# Designing a minibinder against UPF0235 protein CFH00_01155

The target is UPF0235 protein CFH00_01155, from Alphaproteobacteria.

Target sequence: MTINRKPFKRHKNGVMISVLLRPGASANRIDGTQNLPDGSVCLVVRVTAAPEKGRANQVLVKHLAKAWRVSQSNLSIVAGAKERTKTLLFEGDAAAGMLMLRRWQAEGLG

Starting minibinder sequence: SRARRILIEIRLLIEDFLEMEDRDKEEGERLIRALEKQYRLVKNSKDKEAREKAREAIESFKRLVANL

In silico complex, binder last:
Amino acid sequence: MTINRKPFKRHKNGVMISVLLRPGASANRIDGTQNLPDGSVCLVVRVTAAPEKGRANQVLVKHLAKAWRVSQSNLSIVAGAKERTKTLLFEGDAAAGMLMLRRWQAEGLG
Amino acid sequence: SRARRILIEIRLLIEDFLEMEDRDKEEGERLIRALEKQYRLVKNSKDKEAREKAREAIESFKRLVANL
Repeated sequence: MTINRKPFKRHKNGVMISVLLRPGASANRIDGTQNLPDGSVCLVVRVTAAPEKGRANQVLVKHLAKAWRVSQSNLSIVAGAKERTKTLLFEGDAAAGMLMLRRWQAEGLG
Repeated sequence: SRARRILIEIRLLIEDFLEMEDRDKEEGERLIRALEKQYRLVKNSKDKEAREKAREAIESFKRLVANL
């Protein structure tokens, strides 16, 4: 069994998460991870909202905040707002954030 | 055991720090405080090996941070 690298990384302001967003889906769902050509890993997330007007971004943040049981106010898109591949920042204590996300990934991505 | 799980988490937190692009002494010191908090969870454990290895990992990391 190949051990995938994680889609999250310690940052001074918390945790950076790499996400591949797939809008227009039939249900909101976290689909696991995908390896990118540069060797990095993204979390694949499907959302029901259309991509226009930032609606898919809003649904993405809400869905992940719910899955991770964190406040939406601490989770934001910091790069790639108009792209399918995005970087999110989960603000807070970096060690606590990394442990929470590592435990969540080990449990099978929710 | 719970103590061994916490030892693994201590090692993973150190790995996460070492992977940071902008790591510095201040971030290292913040992590040391978090590691000491985790260590309190195993301080009274009957699993001597896990306690000793967790302490060793933290002390080794402190030396690394001192040289940043």

All structures and binding effects described here are computational predictions, not measurements.

## The two helices and their connecting loop

Round 1 makes the change L12->Q in the binder's first helix, and the modelled interface improves. Both leucine and glutamine pack against the target's R102, while elsewhere a backbone hydrogen bond between binder D22 and target K12 disappears. A polar amide may be a better neighbour for arginine, although no new contact accounts for the gain. This variant becomes the parent sequence, on which further changes are made.

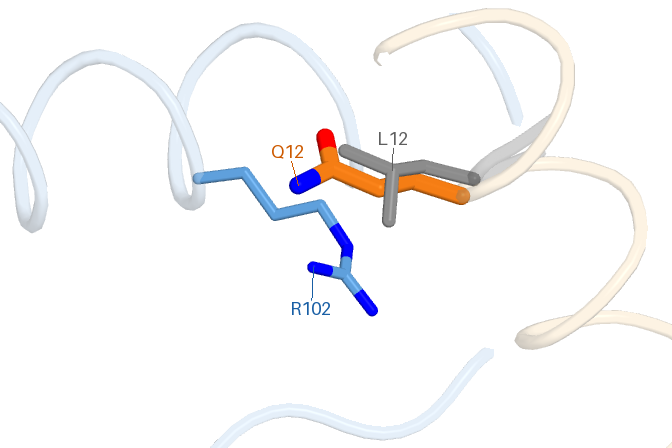
L12->Q beside target R102, with the old side chain in gray, the new one in orange and target residues in blue. Here and below, any dashes link polar atoms that lie close in one sampled model; a bond that most other predictions lack is treated as absent in the text.

In round 2, A34->F in the second helix causes the modelled interface to deteriorate sharply. The alanine only grazes target A95, and with phenylalanine the binder has no reliably predicted placement. The ring may be hard to accommodate among its present neighbours, but there are no dependable contacts to confirm this. The parent sequence is retained.

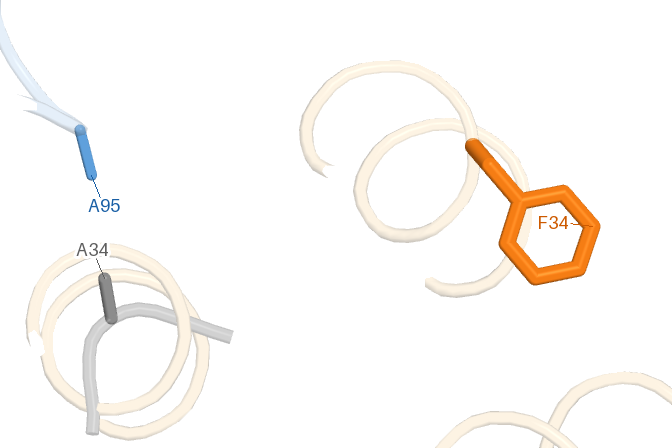
A34->F near target A95, with the variant overlaid on the parent's pose.

With M20->Q in the connecting loop, round 3 sees a large deterioration. Methionine lies against target R10 and H11, whereas the glutamine variant cannot be positioned with confidence. The two side chains are of similar length, so the site probably values methionine's nonpolar surface. The change is discarded.

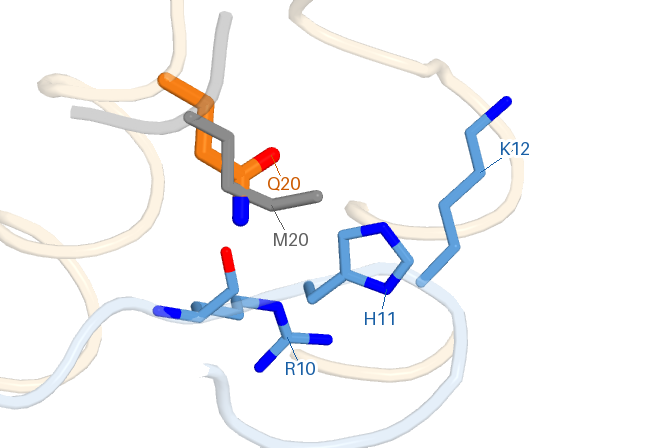
M20->Q overlaid on the parent's pose, with target R10, H11 and K12.

Round 4 introduces D16->Q in the first helix, and the modelled interface deteriorates severely. The aspartate forms salt bridges with target K6 and R102 and packs against M98. Glutamine can form hydrogen bonds but has no charge to offer these basic residues, which may be why the binding mode becomes uncertain. D16 stays.

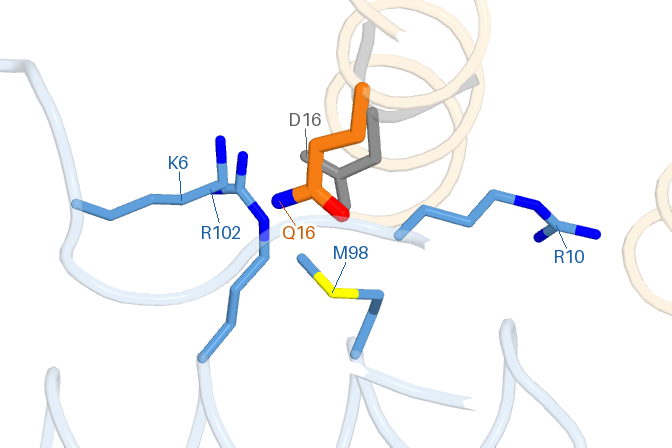
D16->Q overlaid on the parent's pose, among target K6, R10, M98 and R102.

## Around the target's L99

The modelled interface deteriorates greatly in round 5, under E9->T in the first helix. Glutamate both packs on target L99 and pairs with R103; the shorter, neutral threonine keeps only the packing. A salt bridge appears between binder E21 and target K9, but it apparently cannot replace the one to R103. E9 is kept.

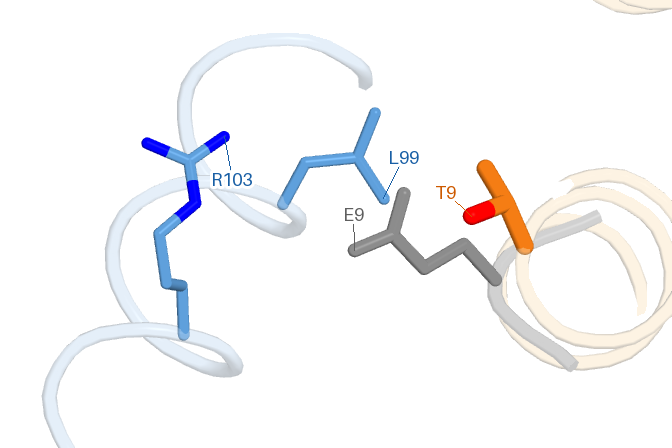
E9->T beside target L99 and R103.

Round 6 tests Q38->E in the second helix, and the modelled interface again deteriorates by a wide margin. Glutamine rests on target L99, which glutamate scarcely reaches. The shape hardly changes, so a plausible cost is placing a charge beside a hydrophobic residue without gaining a salt bridge. The variant is set aside.

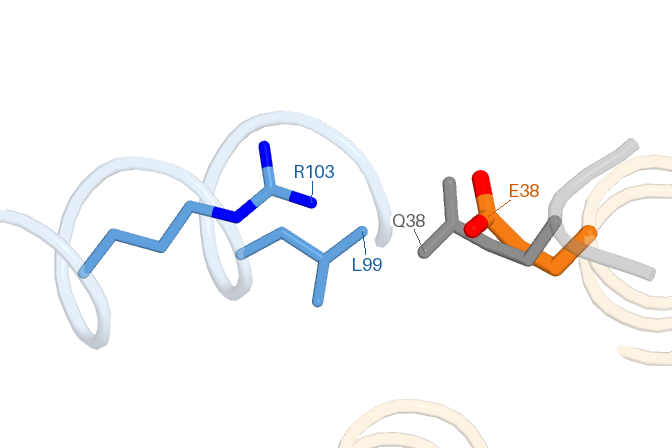
Q38->E near target L99 and R103.

Q38->M, in round 7, improves the modelled interface. Methionine also makes only marginal contact with target L99, and binder L13 loses its packing on target A95, so the contacts do not explain the gain. Since both glutamate and methionine loosen the contact with L99, their opposite outcomes more likely reflect a preference for nonpolar over charged side chains here. The parent sequence now carries L12->Q/Q38->M.

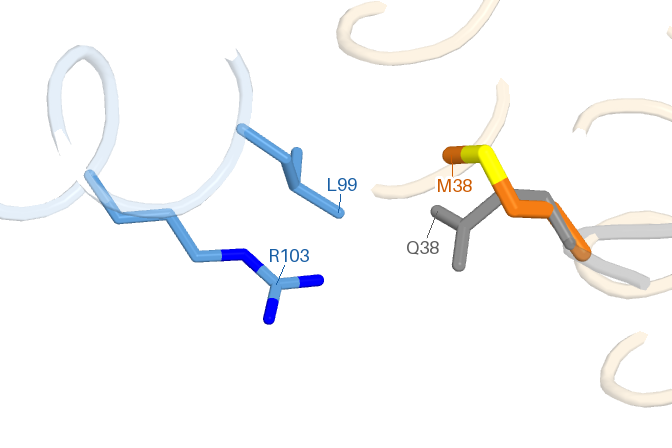
Q38->M near target L99 and R103.

For round 8 the change is L13->F in the first helix, and the modelled interface deteriorates drastically. Leucine sits against the target's helical residues M98 and L99, but the phenylalanine variant finds no well-defined position. Both residues are hydrophobic, which suggests that size and shape matter here and that a rigid ring fits poorly. Leucine remains.

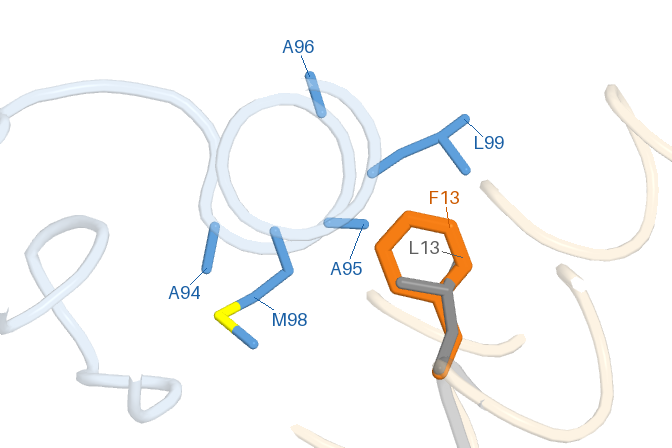
L13->F overlaid on the parent's pose, facing target A95, M98 and L99.

## The basic surface around the target's K6 and R10

Round 9 brings E19->L near the end of the first helix, with a steep deterioration of the modelled interface. The salt bridge to target K6 gives way to a glancing contact with I3. Binder L13 regains its packing on target A95, and binder E15 pairs with target R102, yet neither seems to make up for the lost charge beside K6. The change is not kept.

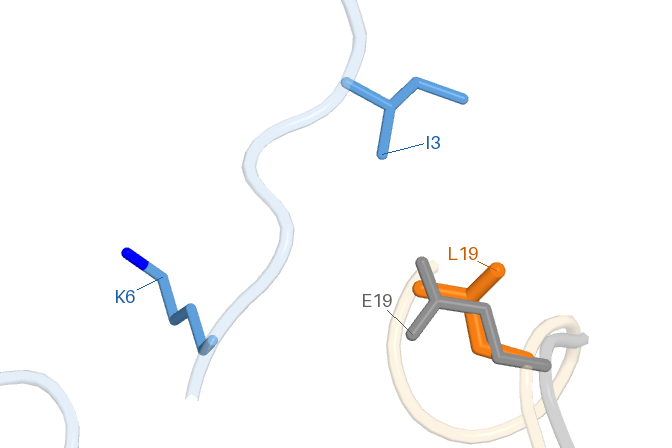
E19->L beside target I3 and K6.

After E27->N in the second helix, the modelled interface of round 10 deteriorates heavily. Glutamate forms a salt bridge with R10, on a target strand, and packs against target K12. With asparagine, the arrangement of the complex is uncertain. Charge and length are lost together, so this round cannot separate their effects, and E27 is retained.

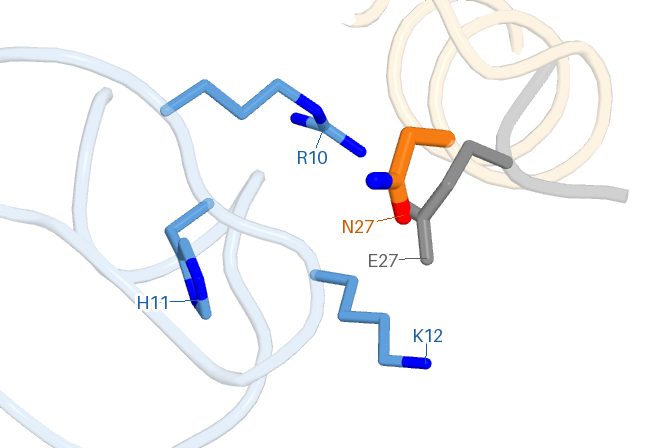
E27->N with target R10, H11 and K12.

Round 11 returns to the first helix with D16->V, and the deterioration is large. Valine might in principle pack on target M98, but it cannot pair with K6 or R102 and is less favourable in a helix than many other residues. No trustworthy complex emerges, and the parent sequence stands.

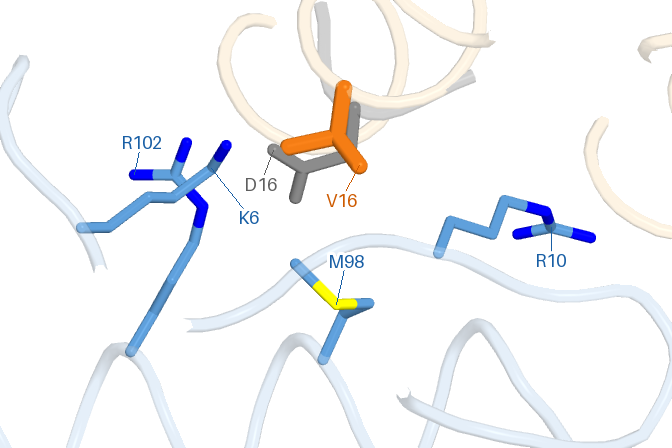
D16->V overlaid on the parent's pose, near target K6, M98 and R102.

The modelled interface also deteriorates severely with D16->S in round 12. Serine is small and polar, yet the binder's placement is again unresolved. Crowding is an unlikely cause, which points more firmly to the missing salt bridges with target K6 and R102. The aspartate is kept.

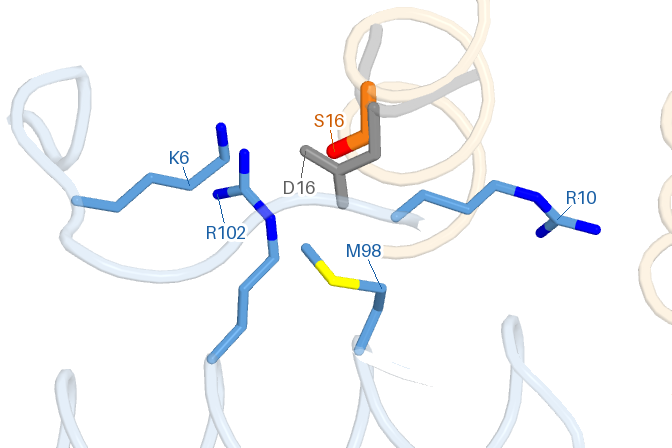
D16->S overlaid on the parent's pose, near target K6, M98 and R102.

In round 13, E27->D produces a major deterioration. Aspartate preserves the negative charge but is one methylene shorter, and the variant has no dependable binding mode. Taken with the asparagine result, this suggests that glutamate's length is needed to reach target R10 and lie along K12. The parent sequence is unchanged.

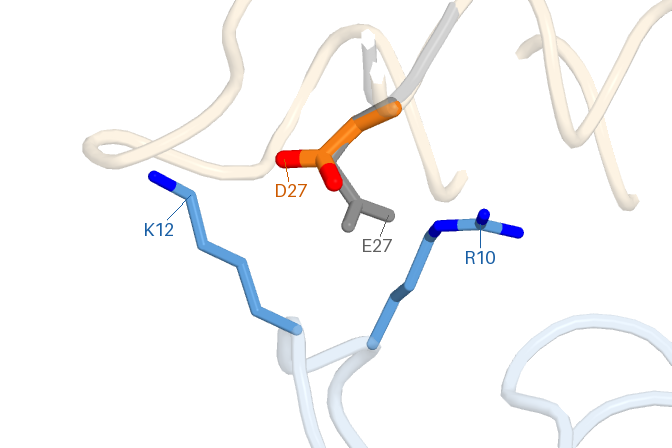
E27->D overlaid on the parent's pose, beside target R10 and K12.

Round 14 changes R30->L in the second helix, and the modelled interface deteriorates sharply. The binder's arginine only brushes target R10, yet the leucine variant cannot be placed reliably. So slight a contact does not explain the result. The arginine may help the binder's own structure or its overall charge distribution, and it is left in place.

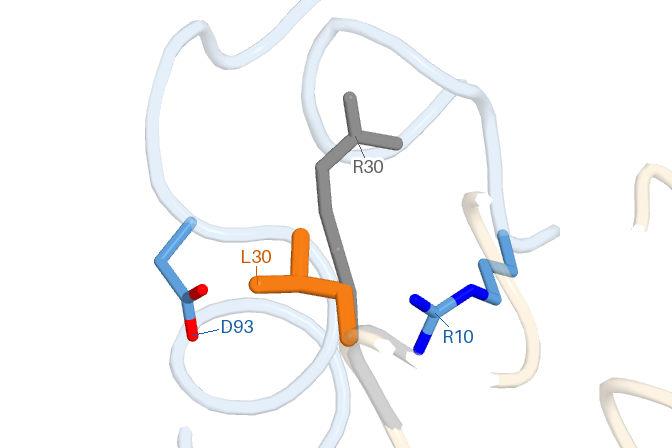
R30->L overlaid on the parent's pose, near target R10 and D93.

A large deterioration follows D16->K in round 15. Lysine reverses the charge that paired with target K6 and R102, probably turning attraction into repulsion, and no convincing complex is predicted. This change too is dropped.

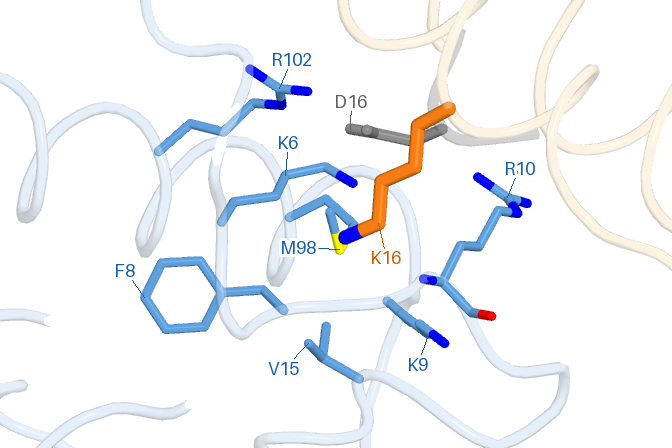
D16->K overlaid on the parent's pose, among target K6, R10, M98 and R102.

## The target's helix and neighbouring loops

Round 16 applies A34->F to the current parent sequence, and the modelled interface improves. Where alanine merely grazed target A95, the ring covers A95, A96 and L99, a nonpolar patch whose small alanines plausibly leave room for it. Binder M38 now packs on target L99, and binder E9 adds packing against target R103.

The only sequence difference from the variant of round 2 is M38 in place of Q38, so the predicted benefit of F34 depends on that residue. The two positions lie one helical turn apart, and methionine may provide the hydrophobic neighbour that lets the ring settle. A34->F joins the parent sequence.

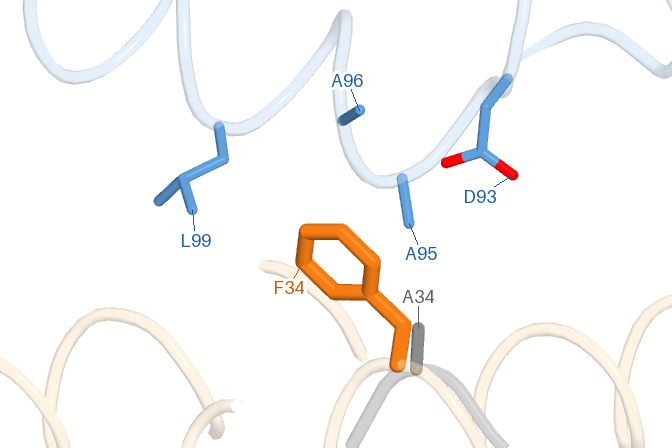
A34->F with target D93, A95, A96 and L99.

With D16->H in round 17, the modelled interface deteriorates greatly. Histidine is bulkier than aspartate and mostly neutral, so it is unlikely to replace the salt bridges to target K6 and R102. The binder's position becomes uncertain despite the presence of F34, and D16 is retained.

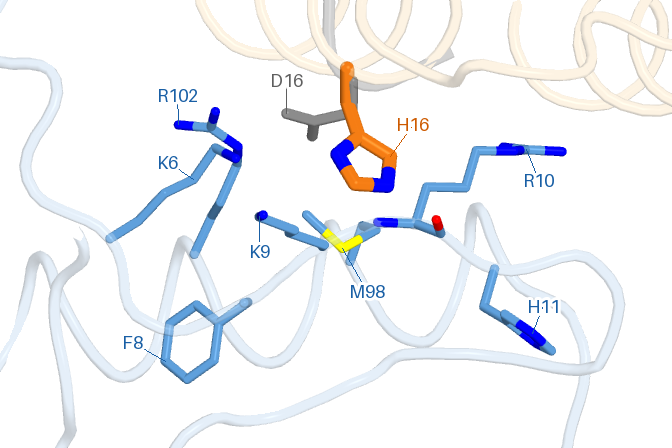
D16->H overlaid on the parent's pose, among target K6, R10, M98 and R102.

Round 18 repeats D16->K, and the deterioration is once more severe. As in round 15, the binder has no reliable placement. The added hydrophobic packing apparently cannot offset a positive charge facing target K6 and R102, and the variant is discarded.

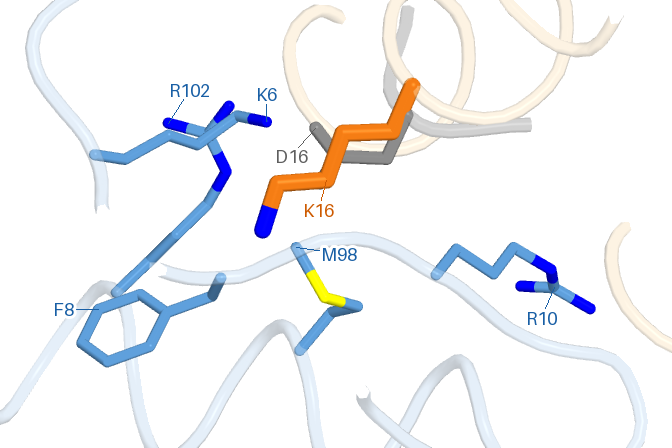
D16->K overlaid on the pose of the F34 parent, near target K6, M98 and R102.

In round 19, M20->A in the loop makes the modelled interface deteriorate. Methionine in this parent spans target R10, H11 and K12, whereas alanine keeps only a faint contact with R10. The loss is milder than with glutamine, although the parent sequences differ. Together the results suggest a need for both length and nonpolar character, and M20 stays.

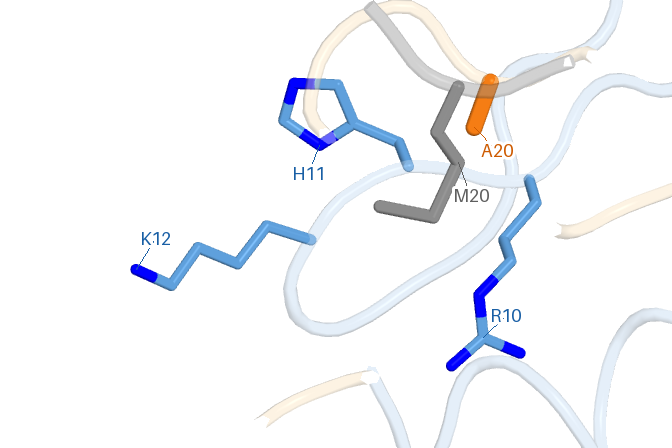
M20->A beside target R10, H11 and K12.

## The complex as a whole

The best design is the one from round 16, carrying L12->Q/A34->F/Q38->M. Its modelled interface is greatly improved over that of the starting design and is predicted with confidence.

Final sequence: SRARRILIEIRQLIEDFLEMEDRDKEEGERLIRFLEKMYRLVKNSKDKEAREKAREAIESFKRLVANL

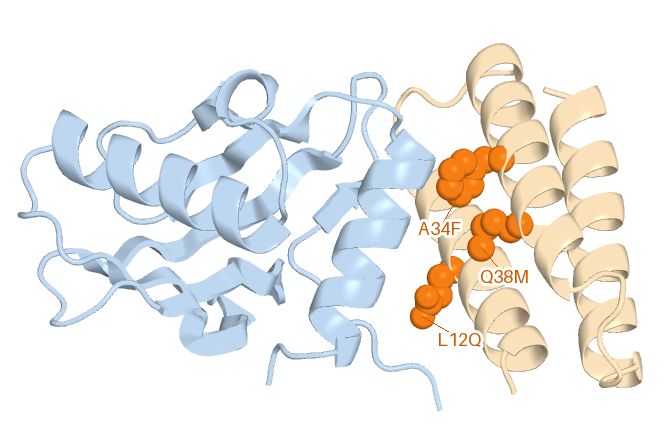
The whole final complex, with the target in pale blue, the binder in pale orange and the side chains that differ from the start as orange spheres.

## What the target asks of a binder

The predictions favor acidic side chains placed precisely against the target's basic residues. Binder D16 pairs with target K6 and R102, and none of the neutral or positive replacements tried is tolerated. Binder E9 serves target R103, E19 serves K6, and E27 serves R10, where even aspartate appears too short. Binder D24 also pairs with target K12, although its importance is untested.

On the target's helix, the predictions favor nonpolar residues of suitable shape: binder L13 against M98 and L99, M38 against L99, and F34 over A95, A96 and L99. The benefit of F34 appears with M38 present and not with Q38. In the binder's loop, the long nonpolar M20 is preferred along target R10, H11 and K12, and the untested binder F17 also packs on R10. Beside target R102, glutamine is favored over leucine at binder position 12.

The models argue against removing or reversing the key negative charges, shortening E27 or M20, making position 20 polar, placing phenylalanine at position 13 or putting glutamate at position 38. They also favor keeping binder R30, whose value is not apparent from its contacts with the target.